# Editing a minibinder against a right-handed beta helix protein

The binder covered the C-terminal stretch of the target sequence, an acidic loop running into a beta strand. The target was a right-handed beta helix domain-containing protein from Erysipelotrichales, possibly just one domain of it.

Target sequence: MRVIKNQTFDEERALYGSNQVEIVGCQFDGDADGESACKECSNLIVNDCYFNLRYPFWHNHTLSIKESTLTENCRAALWYSSDITIDNTSMLGIKALRECHHVKINDCTIQSPEFGWSVDDIEMN

Starting 64-residue binder: GIMRMYKLTDEQRLVVNTSDQGIAELQVERKDGEGYVPVGTPLVIPAAEADAAVARFRERAARQ

Structure prediction before any mutation:
């Protein structure tokens, strides 16, 4: 598994299509205002990362997010994705979870209007 | 408590809330505007029976 640590990304699709990658202490923010940073990823682990850009996790399959922050600007974060675990994470952007399957959410702060649209098999603790 | 959500159809979902007291509340909801609103009265049953009830709701919805 590749590990990417302490990098800042602002380009569109910065990590597009990554497989078996862990990102640690990374920030998705900057003037390029790129969307869809982690679109089409699989077996992605996100630990202690900051997401201030939109649509980061569309079409993800097997995704773990922990100890992270998805700001108000990180809208529509998790669409068309499956086998997701999210722990100790803030999700503050609108429409965060839509068209997802098999999701477990533990100890998160969710202030996301329109959360859970067309979702299946979601568990929230 | 624990909240679970299951898609029944493109327009309806089932929300299941299980309390610390071993009671599960199963509420069908439908899309209305940008959110969901309740449909009918919730089913209130022991938590141990919730999985079987969810299966029945999903089977019924699959025939629609």

Every structure and every effect on binding described here came from computation, not experiment.

At the start, the binder's first strand paired with the target's backbone between Val119 and Met124, while other binder side chains reached Gly116, Trp117, Ser118 and Asp120. Residues numbered 64 or lower below are the binder's, and higher numbers are the target's. A script chose the edits, and each variant was compared with the parent sequence, meaning the best design up to that point.

## 1. Arginine 4 to asparagine

Arginine 4 to asparagine came out far weaker than the parent sequence in predicted binding. Arg4, on the binder's first strand, had rested against the target's Glu123 and formed a salt bridge with it. Asparagine is shorter, neutral and less suited to strands, any of which could have mattered, but the variant had no reliable pose to inspect. Arg4 stayed.

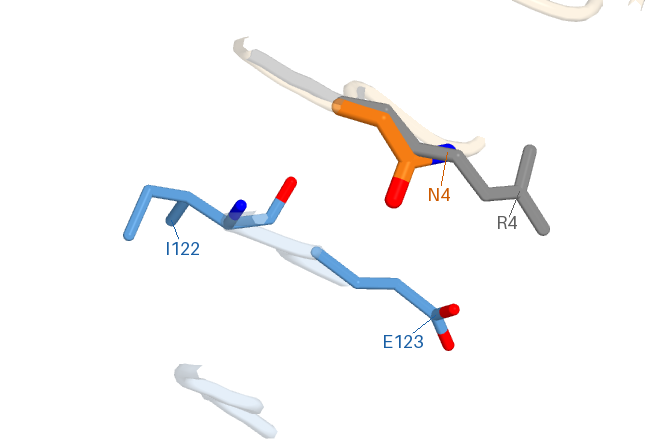
Arginine 4 to asparagine, overlaid on the parent's pose, with the old side chain in gray, the new one in orange and target residues Ile122 and Glu123 in blue. In every panel, a dashed line is a polar contact in that particular model; the discussion ignores those that don't recur across predictions.

## 2. Glycine 1 to alanine and tyrosine 6 to serine

With glycine 1 changed to alanine and tyrosine 6 to serine, predicted binding suffered badly. Gly1 had only grazed the target's Met124 and Asn125, whereas Tyr6 had lain against Asp121 from the pairing strand. The variant could not be placed with confidence. Losing the ring was a plausible cause, though the edits were not tested separately. Both were dropped.

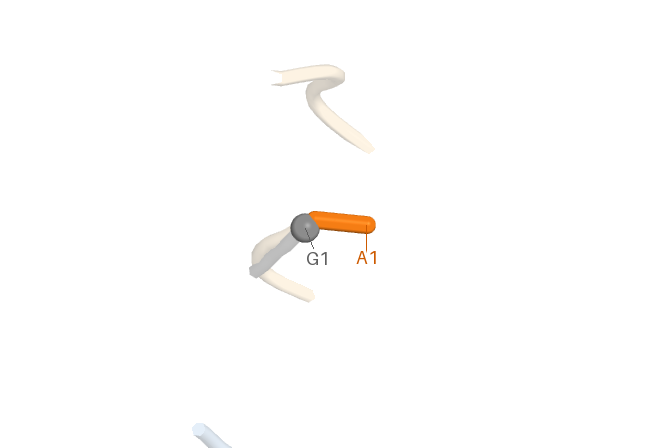
Glycine 1 to alanine, overlaid on the parent's pose, with no target residue near enough to draw.

## 3. Arginine 13 to valine and tyrosine 36 to arginine

According to the structural model, changing arginine 13 to valine and tyrosine 36 to arginine sharply decreased binding. Arg13, on the second strand, had hydrogen-bonded to the target's Gly116 backbone. Tyr36, on the fourth, had leaned on Trp117 and bonded to the Ser118 backbone. No dependable pose emerged. Either edit could have loosened the grip on this loop, and neither was kept.

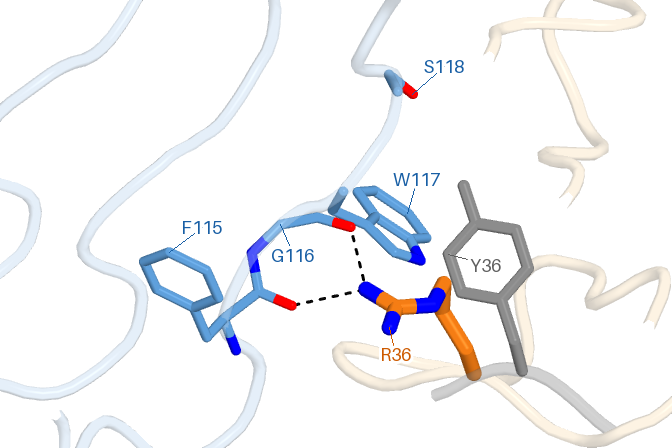
Tyrosine 36 to arginine, shown with target residues Phe115, Gly116, Trp117 and Ser118.

## 4. Isoleucine 2 to arginine and tyrosine 6 to phenylalanine

The predicted consequence of isoleucine 2 to arginine with tyrosine 6 to phenylalanine was strengthened binding. Ile2 had touched the target's Glu123, and the longer Arg2 reached Asn125 as well. Phe6 sat against Asp121 just as tyrosine had. Arg4 lost its salt bridge to Glu123, so that bridge was apparently dispensable here.

Extra reach and positive charge beside an acidic strand may have helped, but the credit belonged to the pair. Both edits entered the parent sequence.

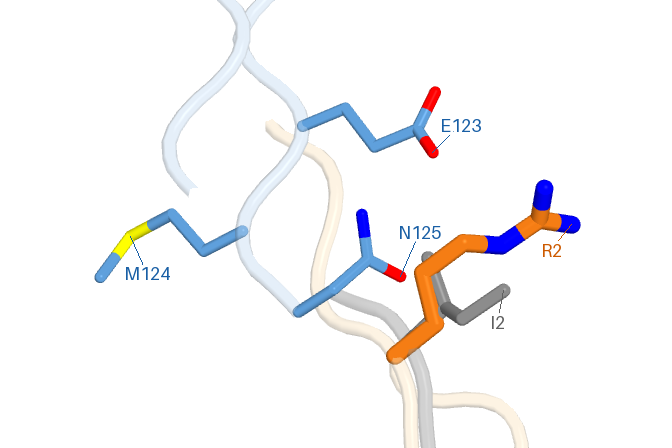
Isoleucine 2 to arginine, shown with target residues Glu123, Met124 and Asn125.

## 5. Lysine 7 to valine

Judged against the parent sequence, the lysine 7 to valine variant had a looser predicted hold on the target. Lys7, on the first strand, had paired its backbone with the target's Val119 and both touched and hydrogen-bonded to Asp120. Val7 kept the Asp120 contacts and touched Ser118 and Val119, but the backbone pairing with Val119 disappeared, as did Met5's contact with that residue. The branched side chain probably disturbed the fit between the chains. Lys7 stayed.

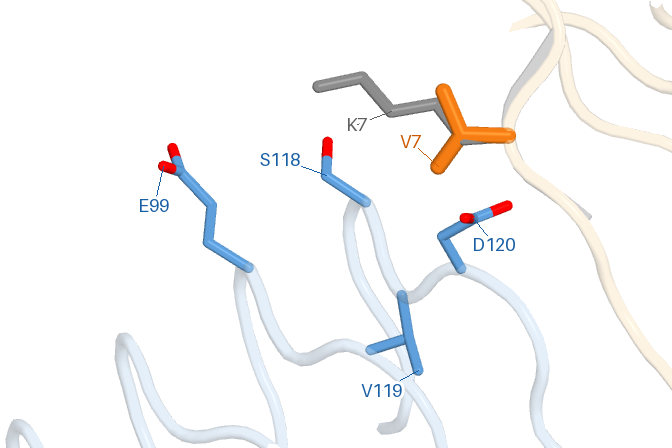
Lysine 7 to valine, shown with target residues Glu99, Ser118, Val119 and Asp120.

## 6. Lysine 31 to valine

Lysine 31 to valine was weaker than the parent sequence in modelled binding. From the third strand, Lys31 had laid its side chain against the target's Trp117 and hydrogen-bonded to Ser118. Valine kept only the Trp117 contact. Lys7 picked up a bond to Ser118, which apparently did not compensate, and the edit was discarded.

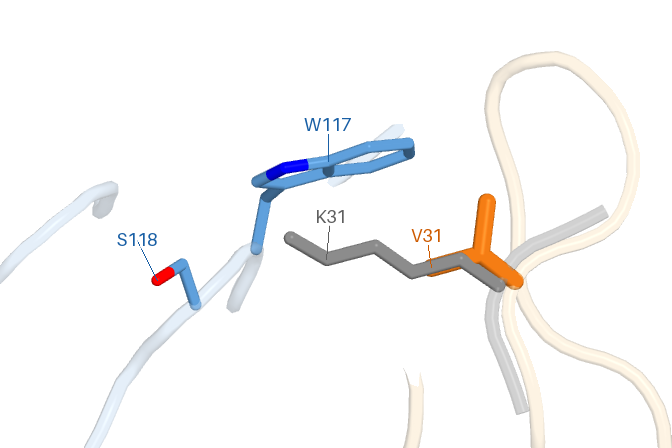
Lysine 31 to valine, shown with target residues Trp117 and Ser118.

## 7. Lysine 31 to phenylalanine

When lysine 31 became phenylalanine, predicted binding suffered heavily. The ring touched the target's Glu114 as well as Trp117, but could not hydrogen-bond to Ser118. Lys7 again took up that role, while Arg2 lost contact with Asn125. Added hydrophobic surface seemed a poor exchange for lysine's charged tip, so Lys31 remained.

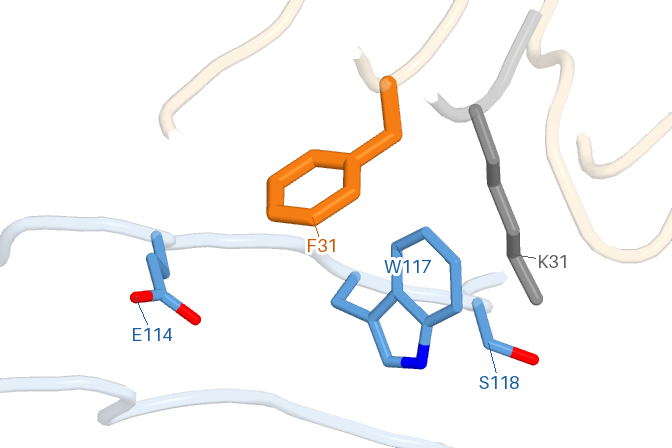
Lysine 31 to phenylalanine, shown with target residues Glu114, Trp117 and Ser118.

## 8. Phenylalanine 6 to methionine and glycine 35 to serine

In the structural model, phenylalanine 6 to methionine with glycine 35 to serine greatly decreased binding. Phe6 had covered the target's Asp121, and Gly35, on the fourth strand, had just brushed Trp117. The variant's placement was too uncertain to read contacts from. Losing the rigid ring or restricting the backbone at the glycine could each have been responsible. Neither edit was retained.

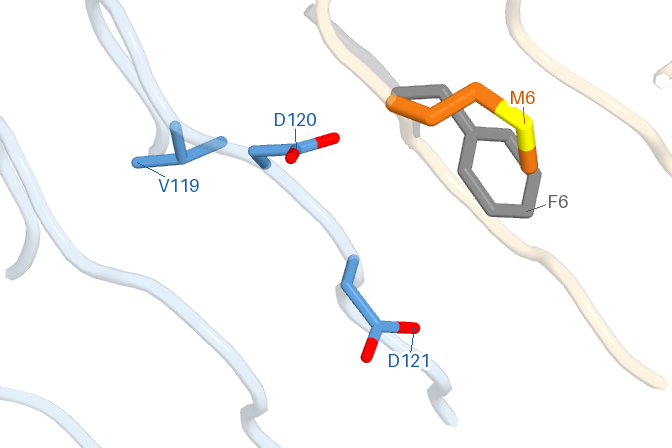
Phenylalanine 6 to methionine, shown with target residues Val119, Asp120 and Asp121.

## 9. Lysine 31 to tyrosine

The computed consequence of lysine 31 to tyrosine was weakened binding. Tyr31 touched the target's Trp117, but despite its hydroxyl it made no bond to Ser118, which again went to Lys7. All three replacements had kept the Trp117 contact while losing lysine's charge and hydrogen bond, suggesting that its tip mattered. The contacts did not clearly explain why phenylalanine fared worst. Lys31 was kept.

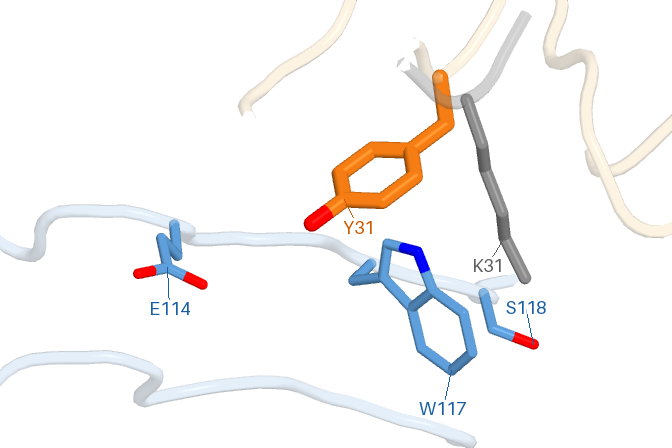
Lysine 31 to tyrosine, shown with target residues Glu114, Trp117 and Ser118.

## 10. Methionine 5 to tryptophan

Next to the parent sequence, the methionine 5 to tryptophan variant had a much looser predicted hold. Met5 had sat in the middle of the pairing strand, its side chain against the target's Val119 and Ile122 and its backbone bonded to Asp121 and Ile122. The variant gave no trustworthy pose. A rigid indole was probably too bulky for a space that flexible methionine could fit, and Met5 stayed.

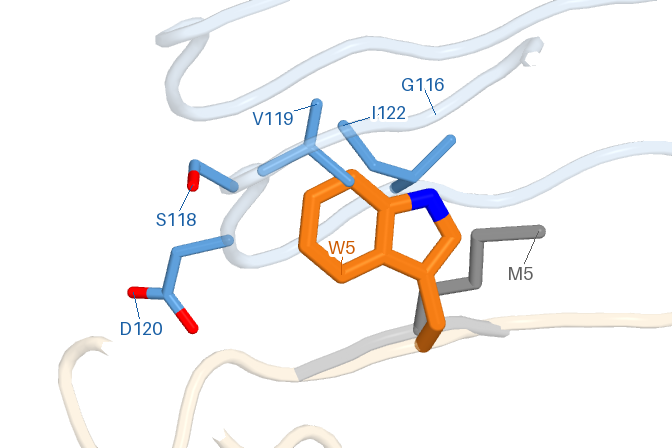
Methionine 5 to tryptophan, overlaid on the parent's pose, with target residues Gly116, Ser118, Val119, Asp120 and Ile122.

## 11. Glutamate 34 to arginine

Glutamate 34 to arginine was stronger than the parent sequence in predicted binding. Glu34, in a binder loop, had placed a negative charge near the target's Glu114. Arg34 settled against that residue instead. No salt bridge appeared, so the gain probably came from removing repulsion and adding contact. The edit was carried forward.

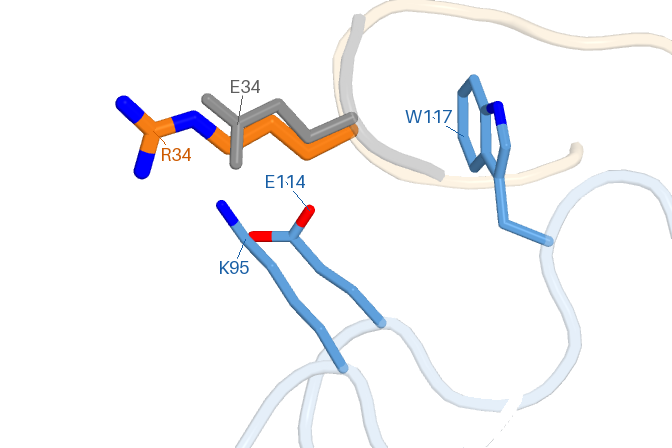
Glutamate 34 to arginine, shown with target residues Lys95, Glu114 and Trp117.

## 12. Lysine 7 to valine, with Arg34 present

When lysine 7 to valine was tried on the updated parent sequence, predicted binding suffered severely. Val7 touched the target's Ser118 and Asp120 and kept the hydrogen bond to Asp120. As before, the backbone pairing and Met5's contact with Val119 were lost, and this time so was Arg13's bond to Gly116. The disturbance seemed to have spread along the target loop. Lys7 again stayed.

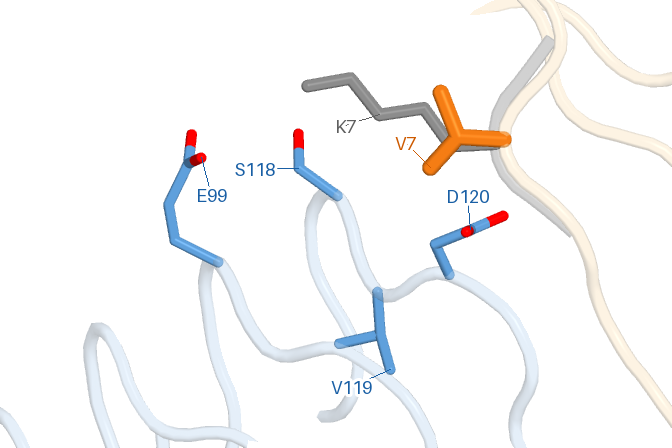
Lysine 7 to valine, shown with target residues Glu99, Ser118, Val119 and Asp120.

## 13. Tyrosine 36 to methionine

According to the model, tyrosine 36 to methionine decreased binding by a wide margin. Tyr36 had both rested on the target's Trp117 and bonded to the Ser118 backbone, whereas Met36 made no lasting contact. This single edit suggested that the ring, its hydroxyl or both were needed, in keeping with variant 3. It was not adopted.

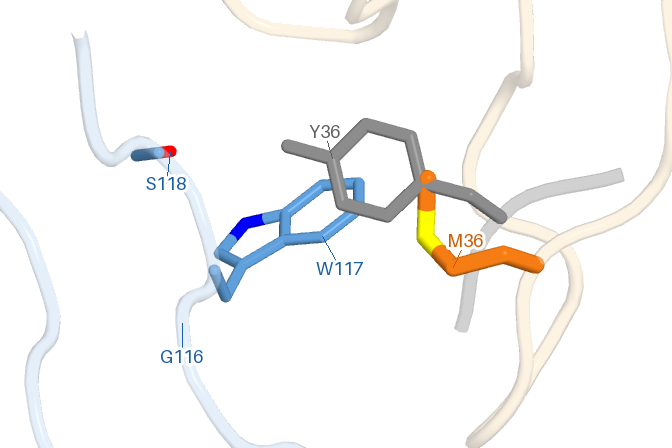
Tyrosine 36 to methionine, shown with target residues Gly116, Trp117 and Ser118.

## 14. Valine 54 to isoleucine

The predicted result of valine 54 to isoleucine was strengthened binding. Position 54 lay in the binder's helix, and neither side chain made steady contact with the target, so the contacts did not explain the gain. Better packing within the binder was one possibility. Ile54 joined the parent sequence.

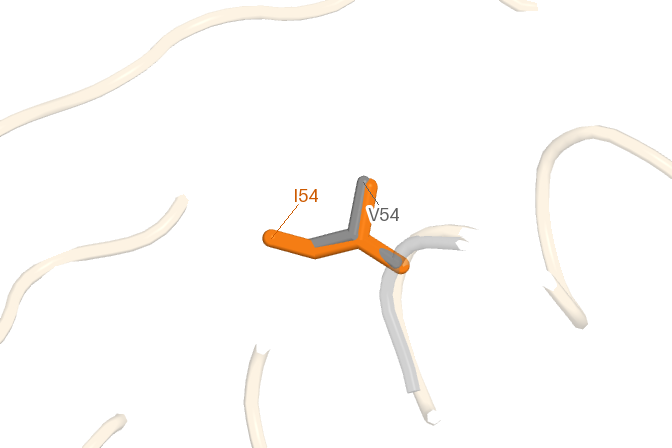
Valine 54 to isoleucine, with no target residue near enough to draw.

## 15. Arginine 2 to phenylalanine and arginine 34 to leucine

Judged against the parent sequence, the variant with arginine 2 to phenylalanine and arginine 34 to leucine had a far looser modelled hold. Phe2 kept contact with the target's Asn125 but lost Glu123, while Leu34 still touched Glu114. Both edits removed a positive charge beside a target glutamate, a likely cost, though their shares could not be separated. Both arginines stayed.

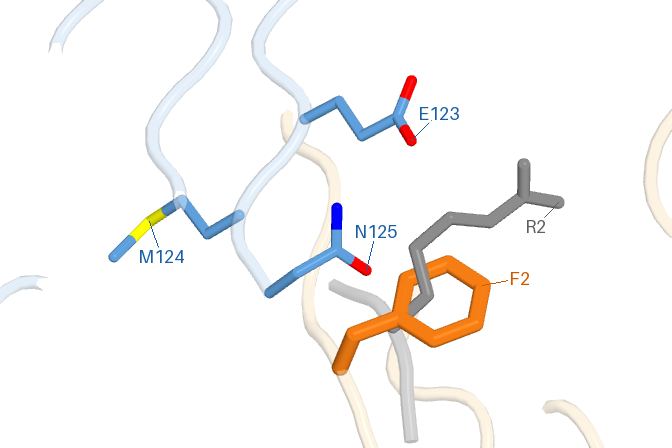
Arginine 2 to phenylalanine, shown with target residues Glu123, Met124 and Asn125.

## 16. Arginine 34 to glutamate

Arginine 34 to glutamate was weaker than the parent sequence in computed binding. The reversal gave up arginine's contact with the target's Glu114 and put like charges close together again. It mirrored variant 11 and supported the electrostatic reading. Arg34 was retained.

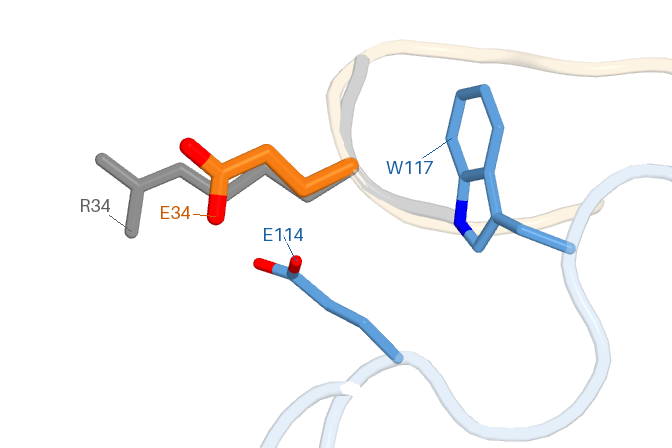
Arginine 34 to glutamate, shown with target residues Glu114 and Trp117.

## 17. Methionine 3 to alanine and phenylalanine 6 to leucine

With methionine 3 changed to alanine and phenylalanine 6 to leucine, predicted binding suffered greatly. On the first strand, Ala3 kept the backbone bond to the target's Met124 but lost methionine's side-chain contact with it. Leu6 still touched Asp121. Met5 gained contact with Phe115, while Lys7 lost its backbone pairing with Val119. The smaller side chains may have let the strand shift, but neither edit could be singled out. Both were dropped.

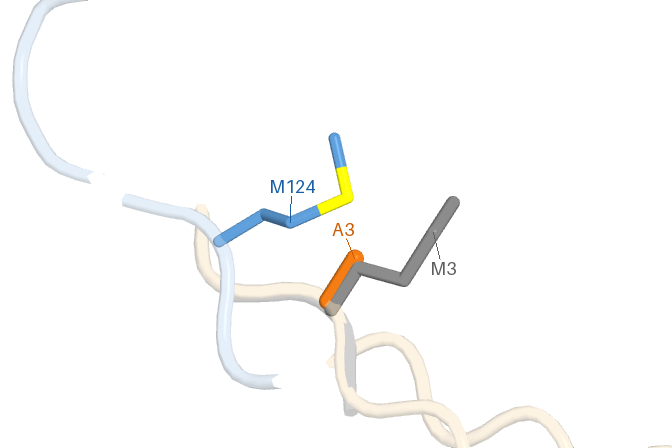
Methionine 3 to alanine, shown with target residue Met124.

## The final design

The best design was variant 14, which carried isoleucine 2 to arginine, tyrosine 6 to phenylalanine, glutamate 34 to arginine and valine 54 to isoleucine. Its interface was modelled with confidence, and its predicted binding was far stronger than the starting design's.

Final sequence: GRMRMFKLTDEQRLVVNTSDQGIAELQVERKDGRGYVPVGTPLVIPAAEADAAIARFRERAARQ

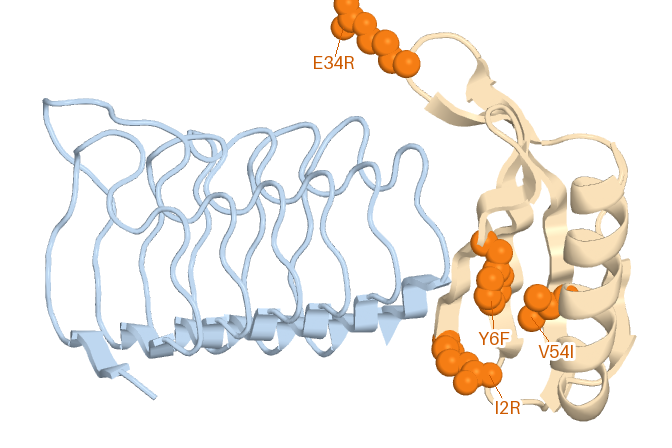
The whole final complex, with the target in pale blue, the binder in pale orange and side chains that differ from the start as orange spheres.

## What this target wants from a binder

The predictions favored a binder strand paired with the target from Val119 to Met124 through the backbones of positions 3, 5 and 7. That strand did best with flexible Met5 against Val119 and Ile122, and long, positively charged Arg4 and Lys7 beside Glu123 and Asp120. Arg2, Met3 and an aromatic ring at position 6 also appeared favored, although these were only changed in paired edits.

At the target loop, the predictions favored Lys31 and Tyr36, each combining contact with Trp117 and a hydrogen bond to Ser118, and a positive side chain at position 34 facing Glu114. Arg13's bond to Gly116 and Arg58's salt bridge with Asp120 completed the interface, but neither was tested alone. Away from the target, isoleucine was preferred to valine at position 54.

The predictions argued against negative charge near Glu114, extra bulk at position 5, short side chains at positions 4 and 7, and replacements at 31 or 36 that gave up the hydrogen bonds to Ser118.